Designing a minibinder against a Natrialba DNA binding protein

This site poses a mixed chemical problem. It offers strand edges whose backbone groups need hydrogen-bond partners, along with hydrophobic side chains that lie close to acidic ones. The target is a DNA binding protein from Natrialba, possibly a single domain of it, and the binder is a 63-residue miniprotein. Nothing here is measured in a laboratory: structures are modelled, and each effect is judged from the predicted interface.

Target sequence: MRVFRDGTSLELDYVDGDIDELVAELEDGPDYVQYEVCERDGRQGYVYIRGRPDEHLCRLYELLGTHSLLIDLPIRFGGGSDVTVRIVGYERGLSDAYQAFPEEIRAQTTIEQVGTYIPDAPEMQTLLTPRQREVIEAAVAVGYYATPRTATAIDVAERVGCARSTASEHLRNSEARLMTAVSASSQAE

Starting binder: MLFEFELTIRRVDGGLYIELSSGGETIYIIRNDDDDDNDEILEKFLSLFFSEFTTRRIMKRLR

Backbone model:
């Protein structure tokens, strides 16, 4: 979506399956809505739509600009009921933009991470130095954290190639960092 | 780091359901908090990204 200085907007849609229905809706729309069907192949194709942005769309463009985000065209109306749009930007920009949403929307929604990356929360392993991470992984592998415990700090030290006292120090420091982070995360207020 | 996300808007069990994915893997899900049907919150959310005309088209498609 792009908004021009004369108060008009341009949208590009890709429609798979129902382009005739979109055209019918555009014909029934306000007089200022103009459109052009491009690259049509049967019931699918691209449609340019010229219209007017409302107050919300203008606010969105300000929000996106503030957080260095771009909505990339086209808006895709796929073969199912899904609607997709591409967003390009920096990871922090996505988090900041969500935090700037109106409170009524944020109060009624939840954002959950279900993938392998957390843009604003410290990753538990990123709290550890590479050496600390190596030591914790070795400790898990030899059974140091098993119940009942099947290994000692000596076994951890042998696996990582350091003195027992060094391994014990790394384990203690790593545990302290992880447990502090877990405690702070659970108190999210 | 510059990231490219695909934002997929769909309806599941009477409400807002939006996936943000990268490289074909879903990373974030945004959904309404309640189990109750809430077309109002879905429409309000869509109105942040789309004109009234486009929002109406998306709501119709998601029904």
């Amino acid at each position: 979506m792009r908004v021009f200085r004369d108060g008009t907007s341009l949208e590009l849609d890709y429609v798979d399956g129902d382009i005739d229905e979109l055209v019918a809706e555009l014909e029934d729309g306000p007089d200022y809505v103009q459109y052009e069907v491009c690259e049509r192949d049967g019931r699918q194709g691209y449609v340019y739509i010229r219209g007017r942005p409302d107050e919300h769309l203008c606010r969105l463009y300000e929000l996106l600009g503030t957080h260095s985000l771009l909505i990339d065209l086209p808006i895709r109306f796929g073969g199912g009921s899904d609607v997709t749009v591409r967003i390009v930007g920096y990871e922090r920009g996505l988090s900041d933009a969500y935090q700037a949403f109106p409170e009524e929307i944020r109060a009624q929604t939840t954002i959950e991470q279900v993938g392998t990356y957390i843009p604003d929360a410290p990753e538990m392993q990123t709290l550890l130095t590479p050496r600390q991470r190596e030591v914790i992984e070795a400790a898990v592998a030899v059974g140091y954290y098993a119940t009942p415990r099947t290994a000692t700090a000596i076994d951890v030290a042998e696996r990582v190639g350091c003195a027992r006292s060094t391994a014990s120090e790394h384990l203690r420091n790593s545990e302290a960092r992880l447990m502090t982070a877990v405690s702070a995360s659970s108190q999210a207020e | 780091m510059l990231f490219e996300f695909e934002l997929t808007i769909r309806r599941v069990d009477g409400g807002l359901y939006i996936e943000l994915s990268s490289g074909g893997e879903t990373i974030y899900i945004i959904r309404n908090d309640d189990d109750d049907d809430n077309d109002e919150i879905l429409e309000k959310f869509l109105s942040l990204f789309f004109s009234e005309f486009t929002t109406r088209r998306i709501m119709k498609r998601l029904r």

All mutations are in the binder. Each mutant is made from, and compared with, the incumbent, meaning the best design so far.

1. What do I9W and R10N do to the starting design? The mutant scores below it, and the start remains the incumbent. In the binder's first strand, I9 pairs backbones with target V83 and R10 forms a salt bridge with target D82. The mutant cannot be placed reliably. Tryptophan may crowd the strand, and asparagine lacks the charge for the bridge.

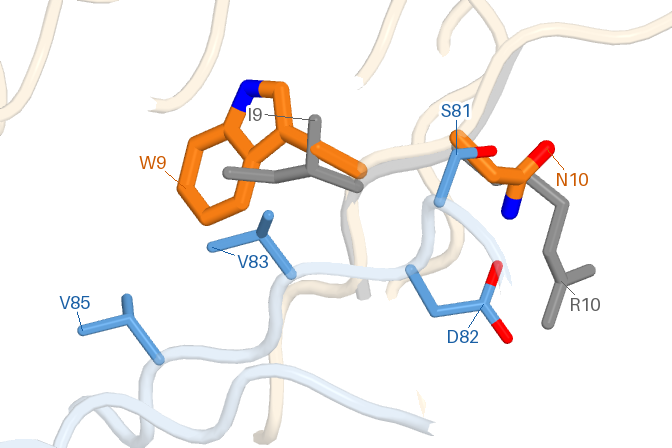
I9W and R10N beside target D82, V83 and V85, with old side chains gray, new ones orange and target residues blue. The close-ups each come from a single predicted structure, whose polar contacts are dashed; the description keeps to bonds found in a majority of the models.

2. How do F49I and F53Y fare? They are predicted to strengthen binding, and both are kept. In the first helix, F49 rests against target L60 and F101, whereas I49 meets target I71. In the second helix, Y53 preserves the contact with target L26 and also reaches P30 and V33. Tyrosine's added hydroxyl may suit a partly exposed spot, though either mutation could supply the gain.

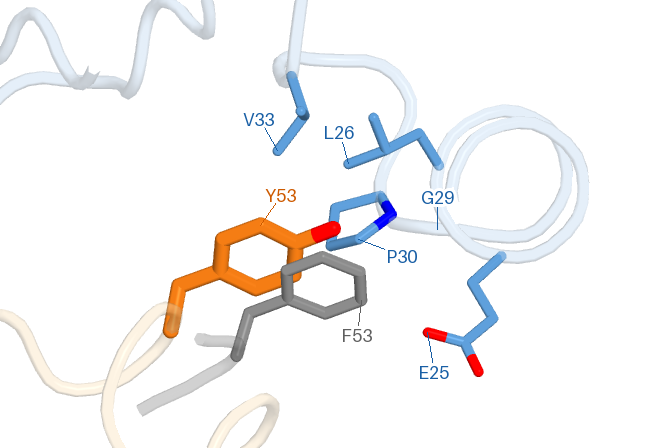
F53Y with target L26, P30 and V33.

3. What follows from M1S, E52S and R61F? The modelled interaction gets stronger, and this mutant becomes the incumbent. Terminal S1 only grazes the target. In the second helix, S52 hydrogen-bonds to target D54, where E52 has no lasting partner. R61 lies against target F77, while F61 spreads across L22, F77, G78, S81 and V83. Covering this largely nonpolar patch plausibly helps, as might removing an acid near D54.

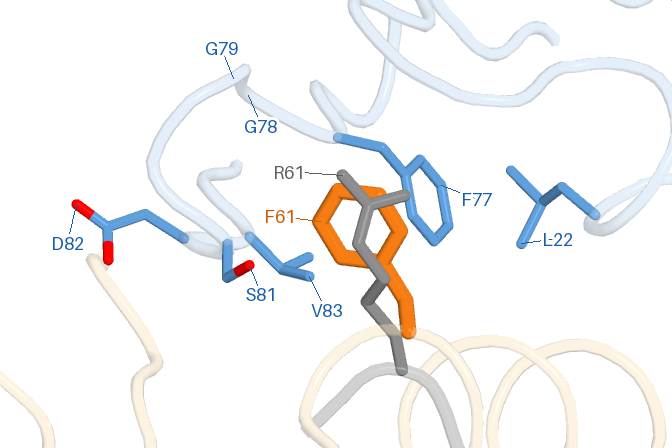
R61F with target L22, F77 and V83.

4. What is the effect of T8S, I41D and F61R? The mutant scores far below the incumbent. S8 loosens the first strand's contact with target D82 and T84, and D41 gives up the first helix's packing against target I105 and Q108. R61 still touches target F77 and V83 and hydrogen-bonds to nearby backbone. Those bonds apparently cannot offset the combined loss of nonpolar contact.

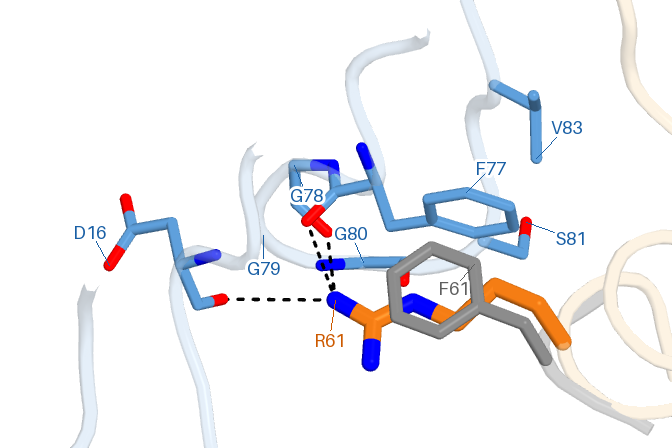
F61R with target D16, F77, G78 and V83.

5. Suppose F3Y and L62Y are introduced: what happens? Predicted binding weakens sharply. Y3, in the first strand, retains its backbone bond to target G89 and its contact with Y117, adding P119 and P122. Y62, in the second helix, stays on target V83, adds D82 and hydrogen-bonds to the V83 backbone. Elsewhere, the salt bridge from binder R57 to target E11 disappears, but the local contacts do not explain so large a drop.

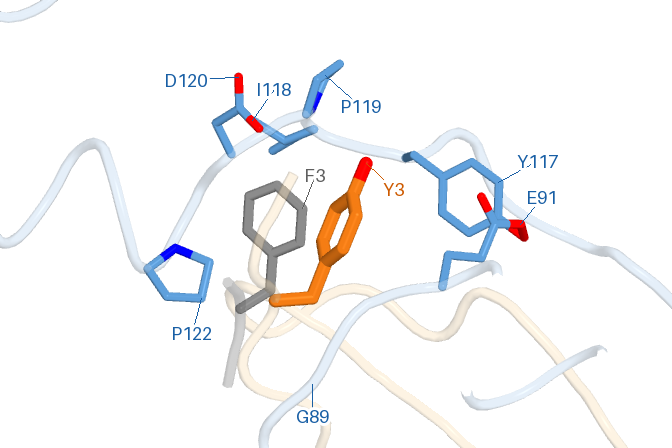
F3Y with target G89, Y117, P119 and P122.

6. Where do L48E and F50L leave the design? It scores above the incumbent and replaces it. E48, in the first helix, touches the same target residues as leucine: F101, P102 and I105. Its methylenes can presumably pack while its charge faces water. In the following loop, L50 keeps target V85 but lets go of I75, and binder S51 gains a hydrogen bond to target E11. A smaller residue may let this loop settle, although the contacts give no clear cause.

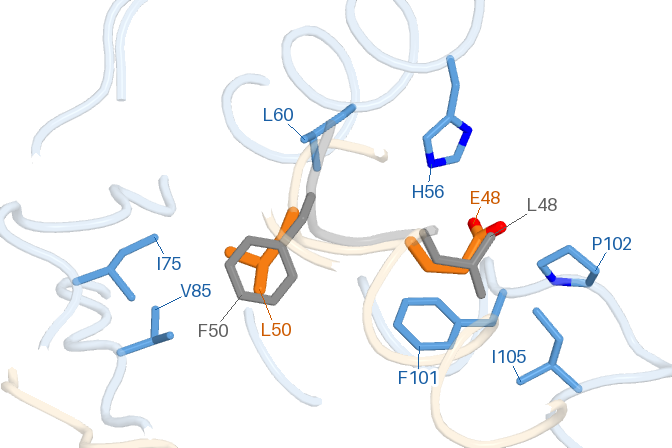
L48E and F50L with target I75, V85, F101 and I105.

7. What comes of I29S with I49F? The modelled interaction gets much weaker, with no dependable placement of the binder. In the incumbent's third strand, I29 pairs with the backbone of target E112 and leans on V114, while I49 now contacts target F101. Serine removes a branched side chain that favors strands, and phenylalanine restores bulk at 49. Either could be responsible.

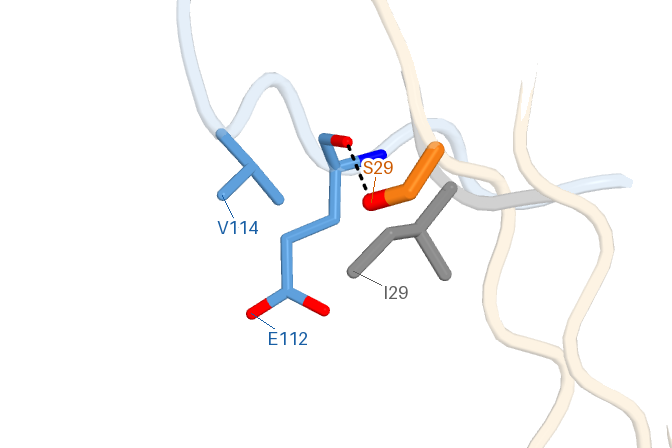
I29S with target E112 and V114.

8. And if F3K accompanies I29S and I49F? This mutant also scores far below the incumbent. K3 keeps the backbone bond to target G89 but trades packing on Y117 and D120 for a salt bridge with E91. S29 still pairs with target E112 but loses V114, and F49 touches target L63 and F101. Binder I27 and D33 lose backbone bonds, suggesting that the third strand is coming loose.

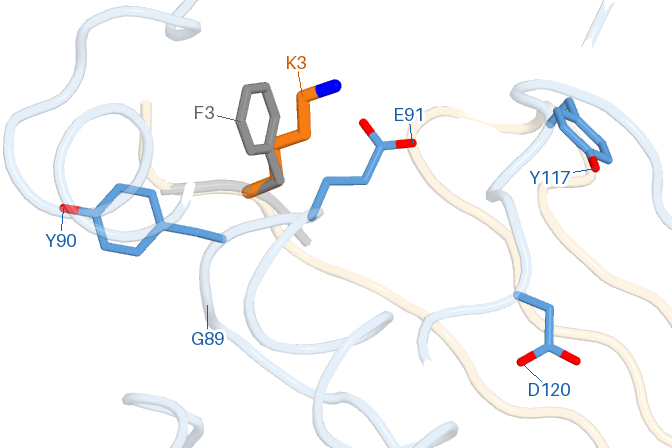
F3K with target G89, E91 and Y117.

9. How does the combination F5Y, I29S and E48V perform? It is predicted to weaken binding greatly, and no trustworthy complex emerges. The incumbent's F5 pairs with target I87 and nestles among Y90, E91, L94 and Y117, where a hydroxyl might be hard to accommodate. V48 is less suited to a helix than glutamate. However, I29S recurs here, so neither can be singled out.

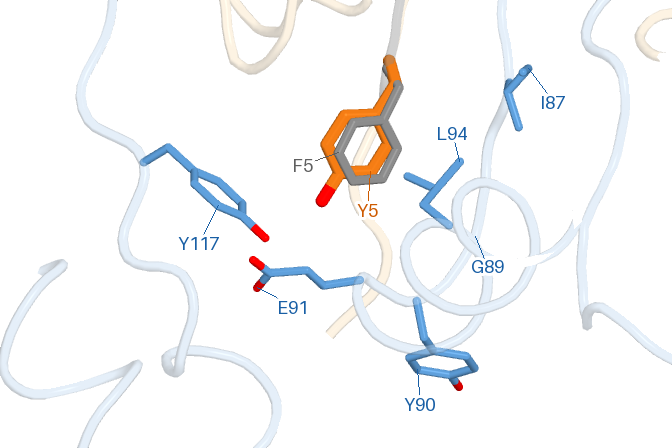
F5Y with target I87, Y90, L94 and Y117.

10. What do R31L and I49M bring? The modelled interaction gets far weaker. R31, in the third strand, has a backbone bond to target T110 and a salt bridge with E112. L31 has neither and lies against target I105 and Q108, while M49 moves from target F101 to I87. The binder shifts, and its I27 unpairs from target V114 and G115. The salt bridge may help hold this strand in register.

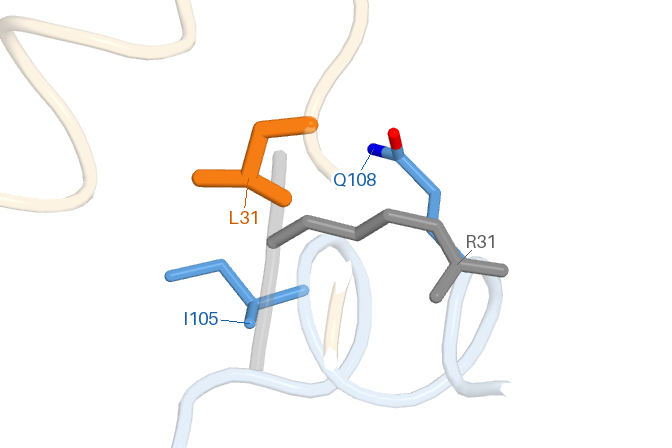
R31L with target I105 and Q108, the old binder laid onto the new pose.

11. How do S1Y, R31P and L50F compare with the incumbent? They score well below it, by a wide margin. Y1 remains peripheral, and F50 reaches target I71 and I75 as well as V85. P31 loses the links to target T110 and E112, and binder I27 again unpairs. Proline has neither a backbone NH nor a charge, making it a likely, though not isolated, cause.

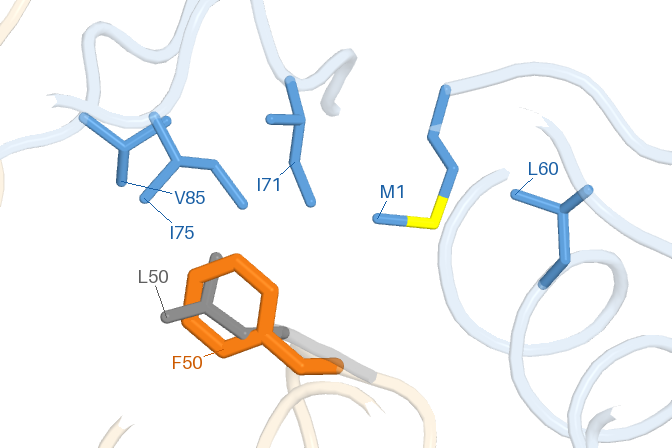
L50F with target I71, I75 and V85.

12. What results from F45V, R56V and L62I? Predicted binding weakens severely, and the binder's position becomes uncertain. In the incumbent, F45 covers target Y98, F101 and I105, R56 forms a salt bridge with target D31, and L62 rests on target D82 and V83. The mutations remove a ring and a charge, and all put beta-branched residues into helices, which may compromise the fold.

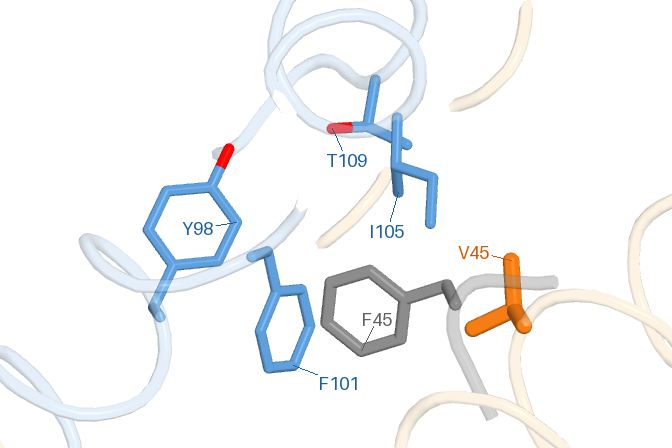
F45V with target Y98, F101 and I105, the mutant laid onto the earlier design's pose.

13. What about L42F and L50E? The mutant scores far below the incumbent and yields no convincing arrangement. L42, in the first helix, only brushes target T109, so a ring there might chiefly disturb the binder's own packing. L50 sits against target V85, a nonpolar setting in which a carboxylate would probably be costly.

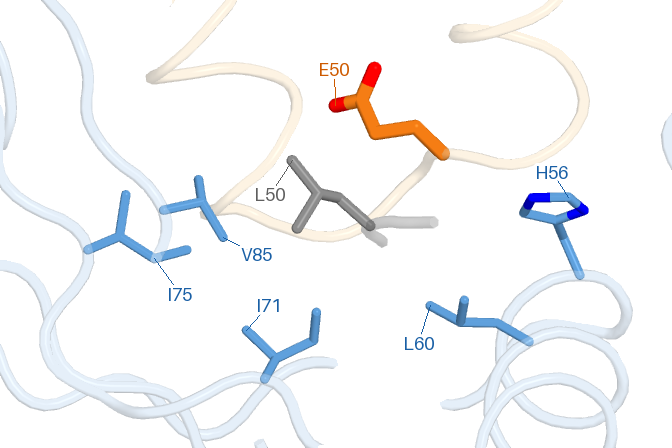
L50E with target I75 and V85, the mutant laid onto the earlier design's pose.

14. What happens with T26S and S51T? The modelled interaction gets much weaker. S26, in the third strand, loses close contact with target V114, and neighboring binder I27 loses its backbone pairing. In the loop, T51 lacks serine's hydrogen bond to target E11. One methyl group removed and another added seem enough to unsettle the fit.

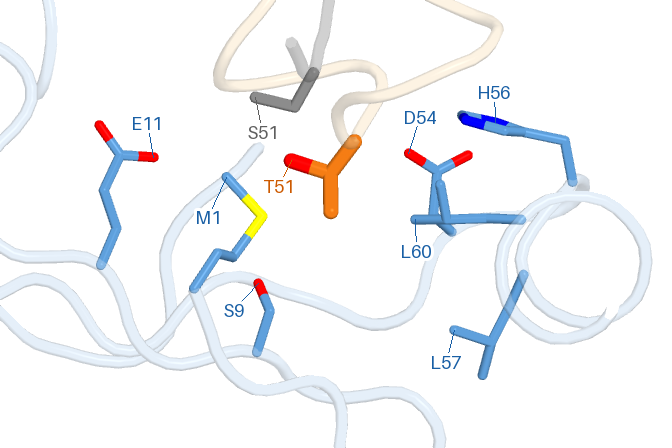
S51T with target S9, E11 and D54.

15. How does a mutant carrying E48H, S52A and F61R rank? It scores far below the incumbent. H48 preserves the contacts with target F101, P102 and I105, and A52 makes a backbone hydrogen bond to target D54. R61 stays on target F77 and bonds to the G78 and G80 backbone, but loses V83. That is the most evident loss, though the other mutations may contribute.

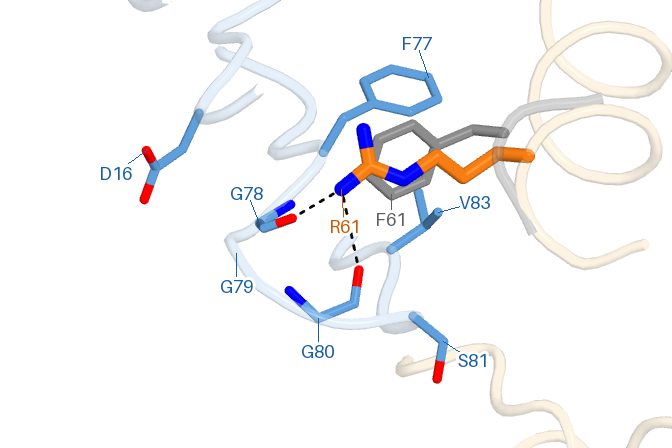
F61R with target F77, G78, G80 and V83.

16. What if S1M is paired with F61R? The pair is predicted to weaken binding substantially. Position 1 makes only glancing contact with either side chain. R61 again gives up target V83 while bonding to the G78 backbone, and binder S51 loses its bond to target E11. With so little changing at the terminus, this is the best evidence, still indirect, that phenylalanine suits position 61.

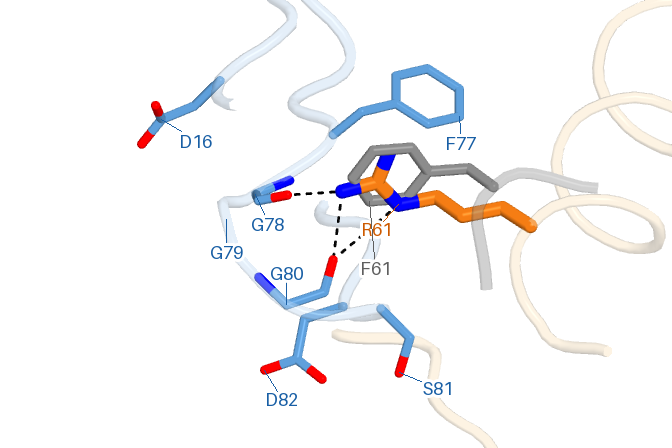
F61R with target F77, G78 and G80.

17. What do F5M and F61L do? The modelled interaction gets far weaker, leaving no reliable binding geometry. Both replacements are hydrophobic, but they remove the ring that meets target Y90, L94 and Y117 and the ring that meets target F77 and V83. Flat aromatic shape may matter at one or both sites.

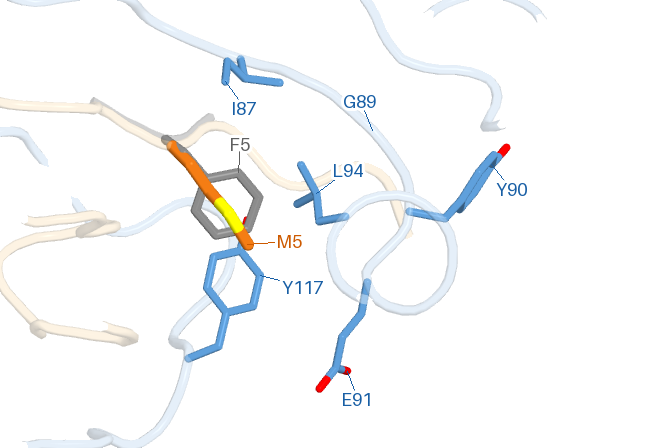
F5M with target I87, Y90, L94 and Y117.

The best design overall is mutant 6, which carries M1S, L48E, F49I, F50L, E52S, F53Y and R61F. It scores far above the start and has a confidently predicted interface, though whether it really binds is unknown.

Final binder: SLFEFELTIRRVDGGLYIELSSGGETIYIIRNDDDDDNDEILEKFLSEILSSYTTRRIMKFLR

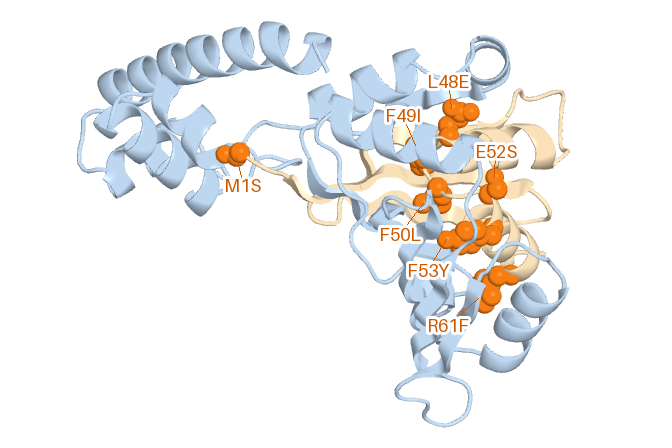
The whole final complex, with the target pale blue, the binder pale orange and side chains that differ from the start as orange spheres.

What does this target want from a binder? Because the mutations come in groups, preferences at single positions are inferences. The predictions favor backbone pairing along both strand edges: binder residues 3, 5, 7 and 9 with target G89, I87, V85 and V83, and binder residues 27, 29, 31 and 33 with the target stretch from G115 to Q108. Branched T26 and I29 support this by packing against target V114.

They favor phenylalanine at binder positions 3 and 5 near target Y117, at 45 against target Y98, F101 and I105, and at 61 against target F77 and V83. Positions 49 and 50 appear best served by medium-sized aliphatic side chains, while 48 accommodates glutamate.

The favored polar partners are arginines at binder positions 10, 31, 56 and 57, facing target D82, E112, D31 and the E11/D13 pair respectively. Binder S51 and T54 offer hydroxyls to target E11, and Y53 in the final model offers one to target S9.

The predictions argue against replacing the interface phenylalanines, trimming the third strand's side chains to serine, removing R31 or placing a charge at 50. Added contacts do not seem to repay the loss of strand pairing.